# Reading the interface of a minibinder, swap by swap

Our starting design is a 65-residue minibinder aimed at a bacterial protein containing an Immunity MXAN-0049 domain. Every structure and outcome here comes from computer prediction, with nothing measured at the bench.

Target sequence: MSERSDEYELSIDGLPPDIERLDLYFDSGNRITDNVDTIDVPYELYPEEYFVDNIIAPTRLGLLINKKVKAIFDSLDIKNIQYLNVRLLEKNTQSINQNYYIANVVGKYACVDKEASKLELFDDGDIQFINKLVLNINNGKDYGHIFRLSEFPSILIISDLLKTALAQNNVAGFKIYKPELFSL

Starting binder: QKTLPEALFEALKEKRKEEGTKPSVMIPHRRKPGESSSSSDDDDENAMYANQYTEEEQAILARLQ

Folding the sequences together gives this model.
């Protein structure tokens, strides 16, 4: 049950300086090859804010998830996530929270059924908006438990097993939709 | 002819194929105050696990509890 319905989940508004300086992208579906292990992520925790399993951050940071979520991914033997250690640094107190990771989901697959989906496209054919999403899944292909859409890489697709595991553990910080009920 | 374990495996694979391996879209989401948590999934989903997943998958879910 949500005992915190009157409070705000913590979010990160800006990119950490080292992410910008090193030109790092954790949302592209590509593995980072730079020799970087730990990212300092400044935050400011206001009185009515609290930590959440997945902290909303700029999409360029990938997923900012705690040890609980990572343990779920590890239990499913997910091999296509590159993790970086995170030091959350509270701006006012200099407190350090090390219970979080950046998760770079590596791998993109093209599986949008463009005929069955209701899409608004740019002139070059790239997707601008999705009014109804239909996926064309190749039954012979192993997509794993989590991957990005090549056609719209900010969208993550997860297996039913992963969805169930997240729900069983009351993981907060995500919304999960059946594709046909999803729009943006 | 297939052995019983092989026939069961093929039937489960076909069931998943027929139901459409139901992948889901996952979006990072910050809950606003007053918004209900993302608990639109009822506890009835726990009863469904025994019918949808292999023994190995069920064991994984059980260990995560």
């Amino acid at each position: 049950m949500s005992e915190r319905s009157d409070e705000y989940e913590l979010s990160i508004d800006g990119l950490p300086p080292d992410i910008e300086r090193l030109d790092l992208y954790f949302d592209s579906g590509n593995r980072i090859t730079d020799n970087v292990d730990t990212i300092d992520v400044p935050y400011e925790l206001y009185p009515e804010e609290y930590f959440v399993d997945n902290i909303i951050a700029p999409t360029r940071l990938g997923l900012l998830i705690n040890k609980k979520v990572k343990a779920i991914f590890d239990s499913l033997d997910i091999k296509n996530i590159q993790y970086l250690n995170v030091r959350l640094l509270e701006k006012n107190t200099q407190s350090i929270n090390q219970n979080y990771y950046i998760a770079n989901v590596v791998g993109k697959y093209a599986c949008v059924d463009k005929e069955a989906s209701k899409l608004e496209l740019f002139d070059d054919g790239d997707i601008q908006f999705i009014n109804k999403l239909v996926l064309n899944i190749n039954n012979g292909k192993d997509y794993g438990h989590i991957f990005r859409l090549s056609e719209f890489p900010s969208i993550l697709i997860i297996s039913d097993l992963l969805k169930t595991a997240l729900a069983q553990n009351n993981v907060a910080g995500f919304k999960i939709y059946k594709p046909e009920l999803f729009s943006l | 002819q297939k052995t019983l374990p092989e026939a069961l495996f093929e039937a489960l694979k076909e069931k998943r194929k027929e139901e459409g391996t139901k992948p889901s879209v996952m979006i990072p989401h910050r809950r606003k105050p007053g918004e209900s948590s993302s608990s639109s999934d009822d506890d009835d989903e726990n009863a469904m696990y025994a019918n949808q997943y292999t023994e190995e998958e069920q064991a994984i879910l059980a260990r995560l509890q």

The binder threads a short strand, P23 to I27, along the target, making backbone hydrogen bonds with target L156, I158, K175 and Y177. The following loop brings binder R30 and R31 to an acidic patch around target E9 and E49. Binder Y53 and the last helix rest against the target helix running from D160 to Q168.

Each mutant is compared with the parent sequence, meaning the best design so far. All swaps are in the binder.

## M26S

M26, in the binder strand, pairs its backbone with target L156 and packs against target I158, F174 and I176. Would trading it for serine improve our binder?

No, the prediction is a large setback, and no reliable pose emerges. A small polar side chain probably leaves this hydrophobic site unfilled.

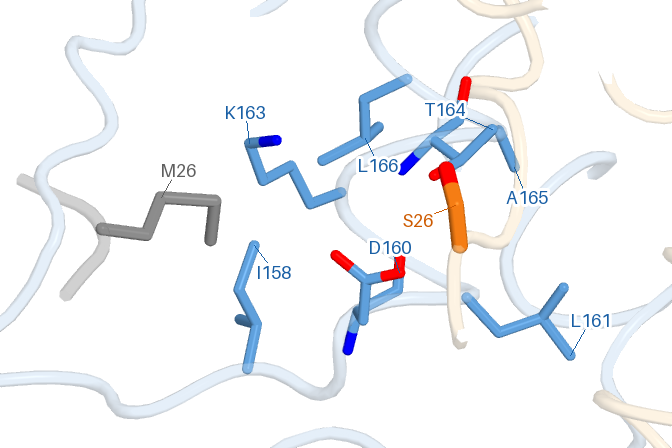
M26S near target I158, K163 and L166, with the mutant laid onto the parent's pose, the old side chain gray, the new one orange and target residues blue. Only one of the repeated predictions is pictured each time, with dashes for its possible hydrogen bonds; some don't hold up in repeat predictions, and the text doesn't count them.

## P33I

Binder P33 lies in a loop, resting on target D6 and Y8. Should we worry about putting isoleucine here?

Yes, binding is predicted to worsen. The mutant cannot be placed with confidence, so its contacts offer no explanation. Proline restricts the backbone and may help hold this loop in shape.

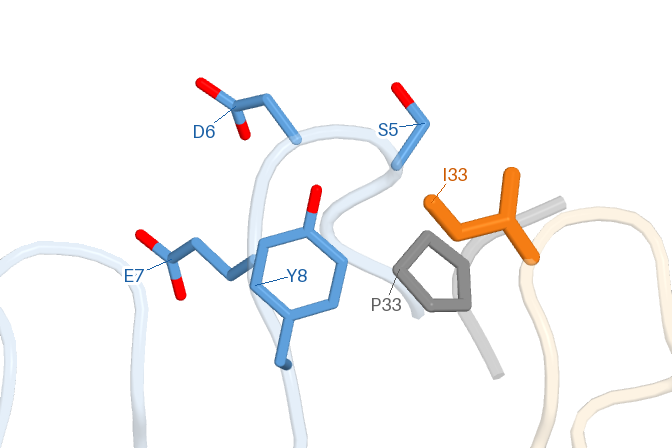
P33I with target S5, D6, E7 and Y8.

## S24K

S24, in the binder strand, makes only a backbone hydrogen bond, to target I158. What happens to binding with lysine in its place?

It probably stays level. Lysine keeps that bond, adds a salt bridge to target D160 and lies against target K163 and I176 to K178, while binder P23 loses touch with target I157. The gains may be offset by the cost of confining a flexible side chain near other lysines.

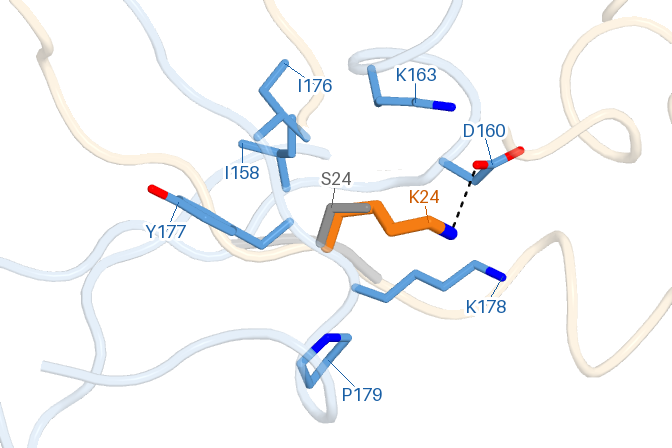
S24K with target I158, D160, K163 and I176 to P179.

## R31P

From the binder's loop, R31 forms a salt bridge with target E9 and hydrogen bonds to target Y50 and the backbone of R4, S5 and E7. Its own backbone also bonds to E9. Would you expect proline to destabilise the complex?

Yes, the complex is likely destabilised, and its arrangement becomes uncertain. Proline has neither arginine's charge nor a backbone NH, and it constrains the loop, so several things could contribute.

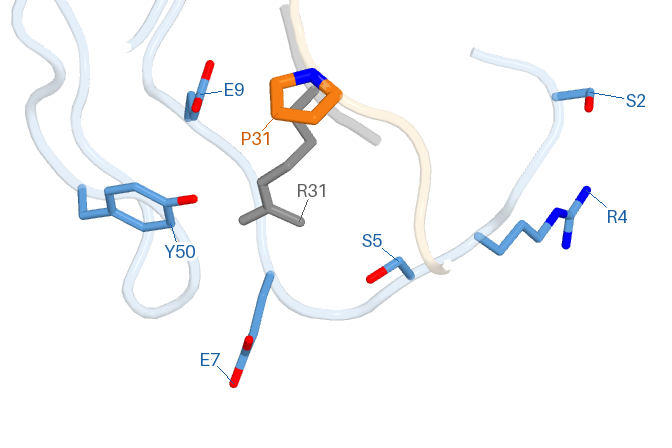
R31P with target R4, S5, E7, E9 and Y50.

## M26F

Return to binder M26, nestled against target I158, F174 and I176. Does phenylalanine affect how the binder binds?

It seems to: predicted binding weakens, though less than with serine, and there is no trustworthy pose. Together the two mutants suggest that the site needs hydrophobic bulk of a particular shape, with flexible methionine fitting where a rigid ring struggles.

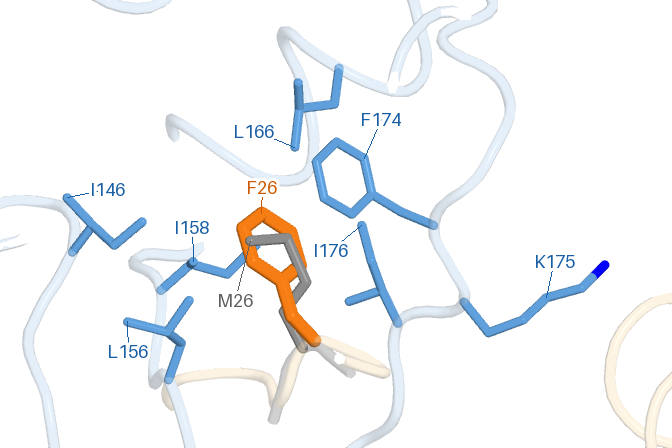
M26F with target L156, I158, L166, F174 and I176.

## R30M

The binder's loop residue R30 packs on target Y8, E9, S11 and I56, hydrogen bonds to the E9 backbone and forms a salt bridge with target E49. Would methionine give us a better binder?

No, this is a large predicted setback, with no dependable binding mode. Methionine preserves much of arginine's reach, so the missing charged, hydrogen-bonding tip is the likely cause.

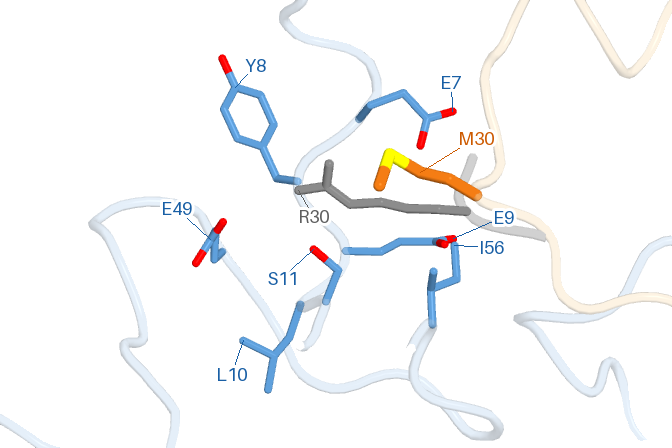
R30M with target Y8, E9, S11, E49 and I56.

## T21I

Binder T21 sits in the loop just before the strand and has no lasting contact with the target. Is there reason to fear that isoleucine will harm binding?

No, it should enhance it, and this mutant becomes the parent sequence. I21 packs against target I137 and S159, and the pose shifts. The binder's first helix gains contacts through P5, L12 and K13, with target Q168, D160 and L161 respectively. Binder R31 loses its bonds to the backbone of target R4 and S5, and binder P23 leaves target I157. The added hydrophobic contact plausibly helps, though the rearrangement may matter as much.

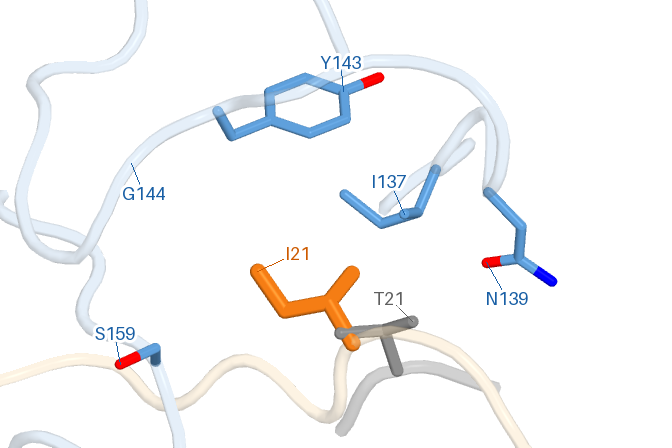
T21I with target I137, Y143 and S159.

## M48I

In this parent, binder M48 lies in a loop that pairs its backbone with target I176, and it packs on target K163. What happens to binding when it becomes isoleucine?

Binding probably improves, and M48I joins T21I in the parent sequence. I48 touches the same residues, so the contacts do not explain the gain. Perhaps the branched side chain favors an extended backbone suited to pairing.

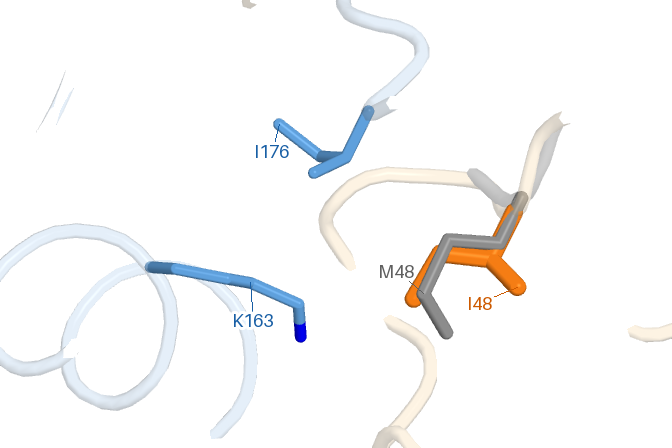
M48I with target K163 and I176.

## S24M

Binder S24 still offers just its backbone bond to target I158. Would methionine destabilise the complex?

No, stability likely stays the same, so serine remains. M24 adds packing on target D160, I176 and K178, and binder K22 gains a backbone bond to D160, but binder I48 loses contact with target K163. As with lysine, a longer side chain touches more without an apparent net benefit.

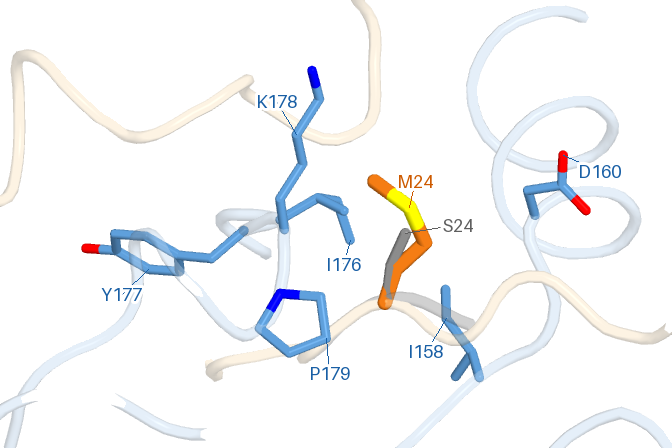
S24M with target I158, D160, I176 and K178.

## Y53F

The binder's loop residue Y53 now rests on target A167 and Q168. Does removing its hydroxyl, by swapping in phenylalanine, affect binding?

In the prediction it doesn't appear to, and the parent stands. F53 packs on the same residues, suggesting that the ring supplies the contact in this pose and the hydroxyl is dispensable.

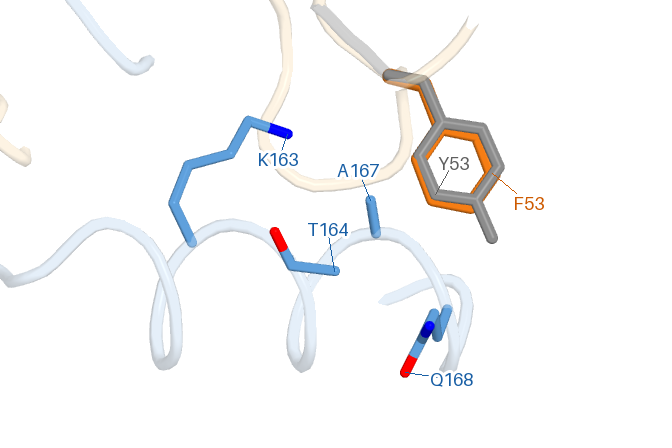
Y53F with target T164, A167 and Q168.

## D43S

D43, in the binder's second helix, only grazes target K175. Would serine there improve on the parent?

No, it is predicted to be a lateral change and is not kept. Serine also just brushes K175. The aspartate was probably too loosely engaged for its charge to count.

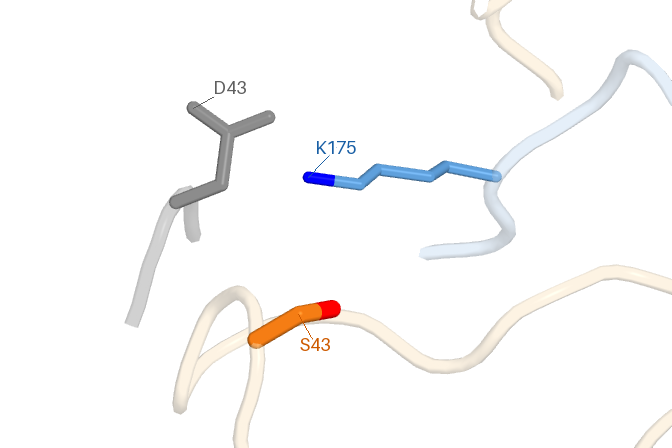
D43S with target K175, with the old binder laid onto the new pose.

## E57S

E57, in the binder's last helix, makes a salt bridge with target K163 and both packs on and hydrogen bonds to target T164. Should a serine here worry us?

Yes, binding is predicted to worsen sharply. S57 scarcely reaches T164, and the salt bridge is gone. Some packing is gained elsewhere, but binder P5 and N51 lose hydrogen bonds to target Q168 and N170. Unlike D43, this acid has close partners, and it probably anchors the binder to the target helix.

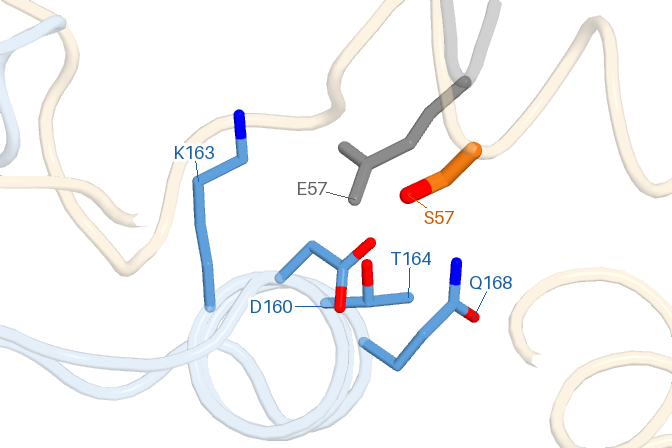
E57S with target D160, K163, T164 and Q168.

## P5E

P5, in the binder's first helix, packs on target Q168 and hydrogen bonds to it through the backbone. What happens to binding with glutamate?

It probably stays level, so proline is retained. E5 preserves both interactions, which suggests that they depend little on the identity of the side chain.

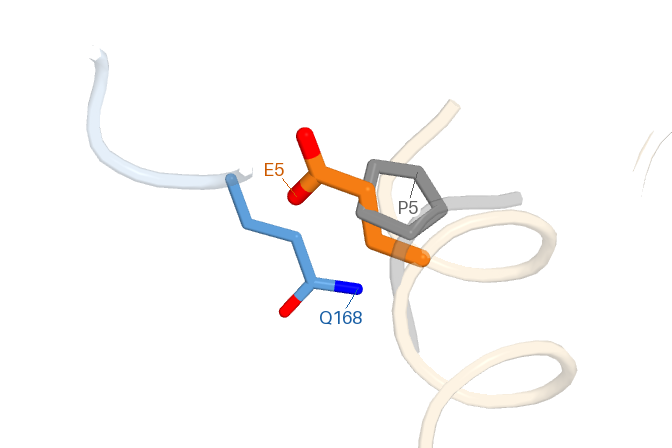
P5E with target Q168.

## L12K

Further along that binder helix, L12 packs against target T164. Would you expect lysine to destabilise the complex?

Yes, it is likely destabilised. K12 still touches T164 and even forms a salt bridge with target D160. However, binder E57 ends up near the like-charged D160 and stops packing on T164, while binder P5 and Y53 lose contacts with target Q168. The new charge pair seems not to repay the disturbance around it.

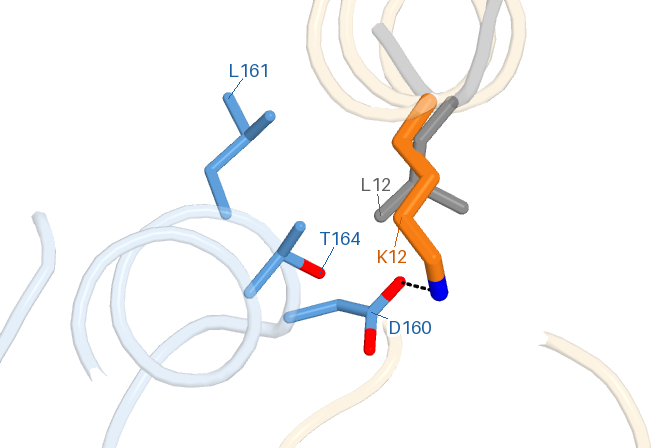
L12K with target D160, L161 and T164.

## A47K

The binder's small loop residue A47 sits against target K175 and Y177. Does lysine here affect binding?

It seems to: predicted binding weakens. K47 touches Y177 but not K175. Despite some new packing elsewhere, binder D44 and N46 lose their contacts with Y177, and N46 loses its bond to the target L181 backbone. A long positive side chain beside K175 may dislodge this segment through crowding or repulsion.

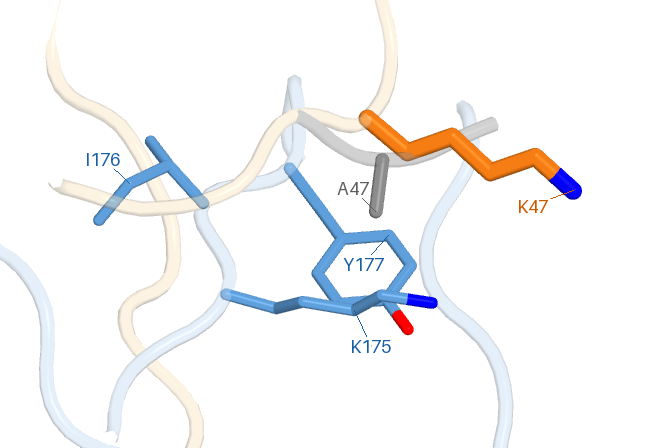
A47K with target K175, I176 and Y177.

## P23Y

P23 begins the binder strand and packs on target I137 and I157. Would replacing it with tyrosine improve our binder?

Yes, an improvement is predicted, and P23Y enters the parent sequence. Y23 keeps both contacts and extends to target Y143, F147 and S159. Binder K22 gains a backbone bond to target D160, and binder I21 moves off I137 to lie on target S159 and L161, although binder V25 leaves target P179. The ring probably fills a hydrophobic, partly aromatic patch that proline only began to cover.

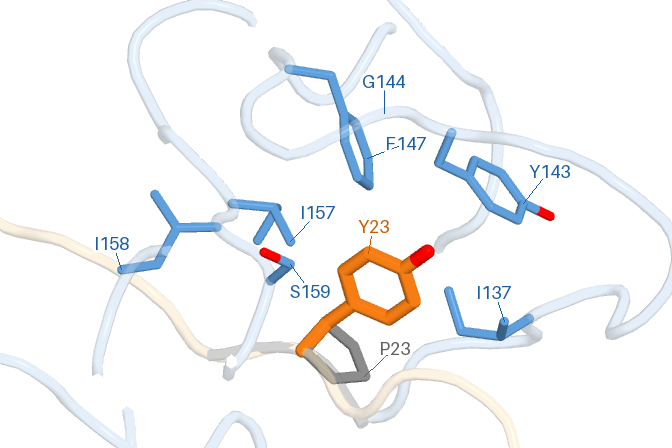
P23Y with target I137, Y143, F147, I157 and S159.

## S24M beside Y23

With tyrosine now next door, binder S24 still bonds to the backbone of target I158. Might methionine harm binding in this setting?

No, it seems to leave predicted binding alone, and the parent is unchanged. M24 spreads over target D160, K163 and I176 to K178, while binder T54 loses contact with K163. Here too, the backbone pairing appears to matter more than the side chain.

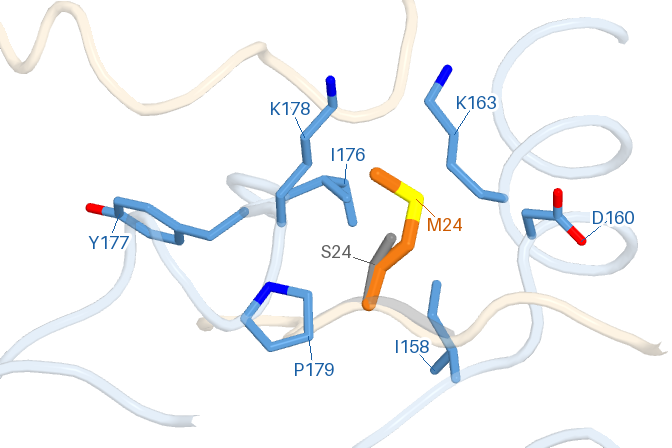
S24M with target I158, D160, K163 and I176 to K178.

## The resulting design

The best design overall carries T21I/P23Y/M48I. It is predicted to bind far better than the start, with a confidently modelled interface.

Final binder: QKTLPEALFEALKEKRKEEGIKYSVMIPHRRKPGESSSSSDDDDENAIYANQYTEEEQAILARLQ

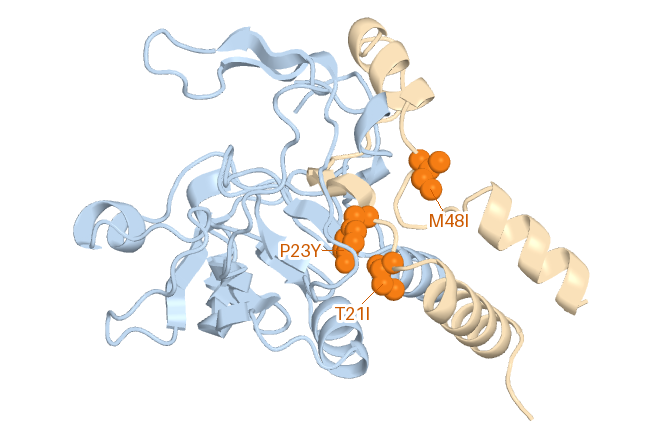
The whole final complex, with the target pale blue, the binder pale orange and the side chains that differ from the start as orange spheres.

## What this target wants

The predictions favor a binder strand paired with target L156, I158, K175 and Y177, supported by hydrophobic side chains of suitable shape. That means methionine at binder position 26 against target I158, F174 and I176, tyrosine at 23 on the patch around target Y143 and F147, and isoleucine at 21 just before the strand. Isoleucine is also preferred to methionine at binder 48, where a separate segment pairs with target I176.

They also favor keeping well-placed charges: binder R30 and R31 facing target E49 and E9, and binder E57 facing target K163 and T164. Binder positions 5, 24, 43 and 53 tolerate the swaps tried, with no clear gain.

The models argue against serine or phenylalanine at binder 26, against removing those anchoring charges, and against isoleucine in place of P33. Binder L12 and A47 are better left nonpolar than turned into lysine. A new salt bridge or extra packing does not ensure better predicted binding, so weigh each swap by what happens to its neighbors too.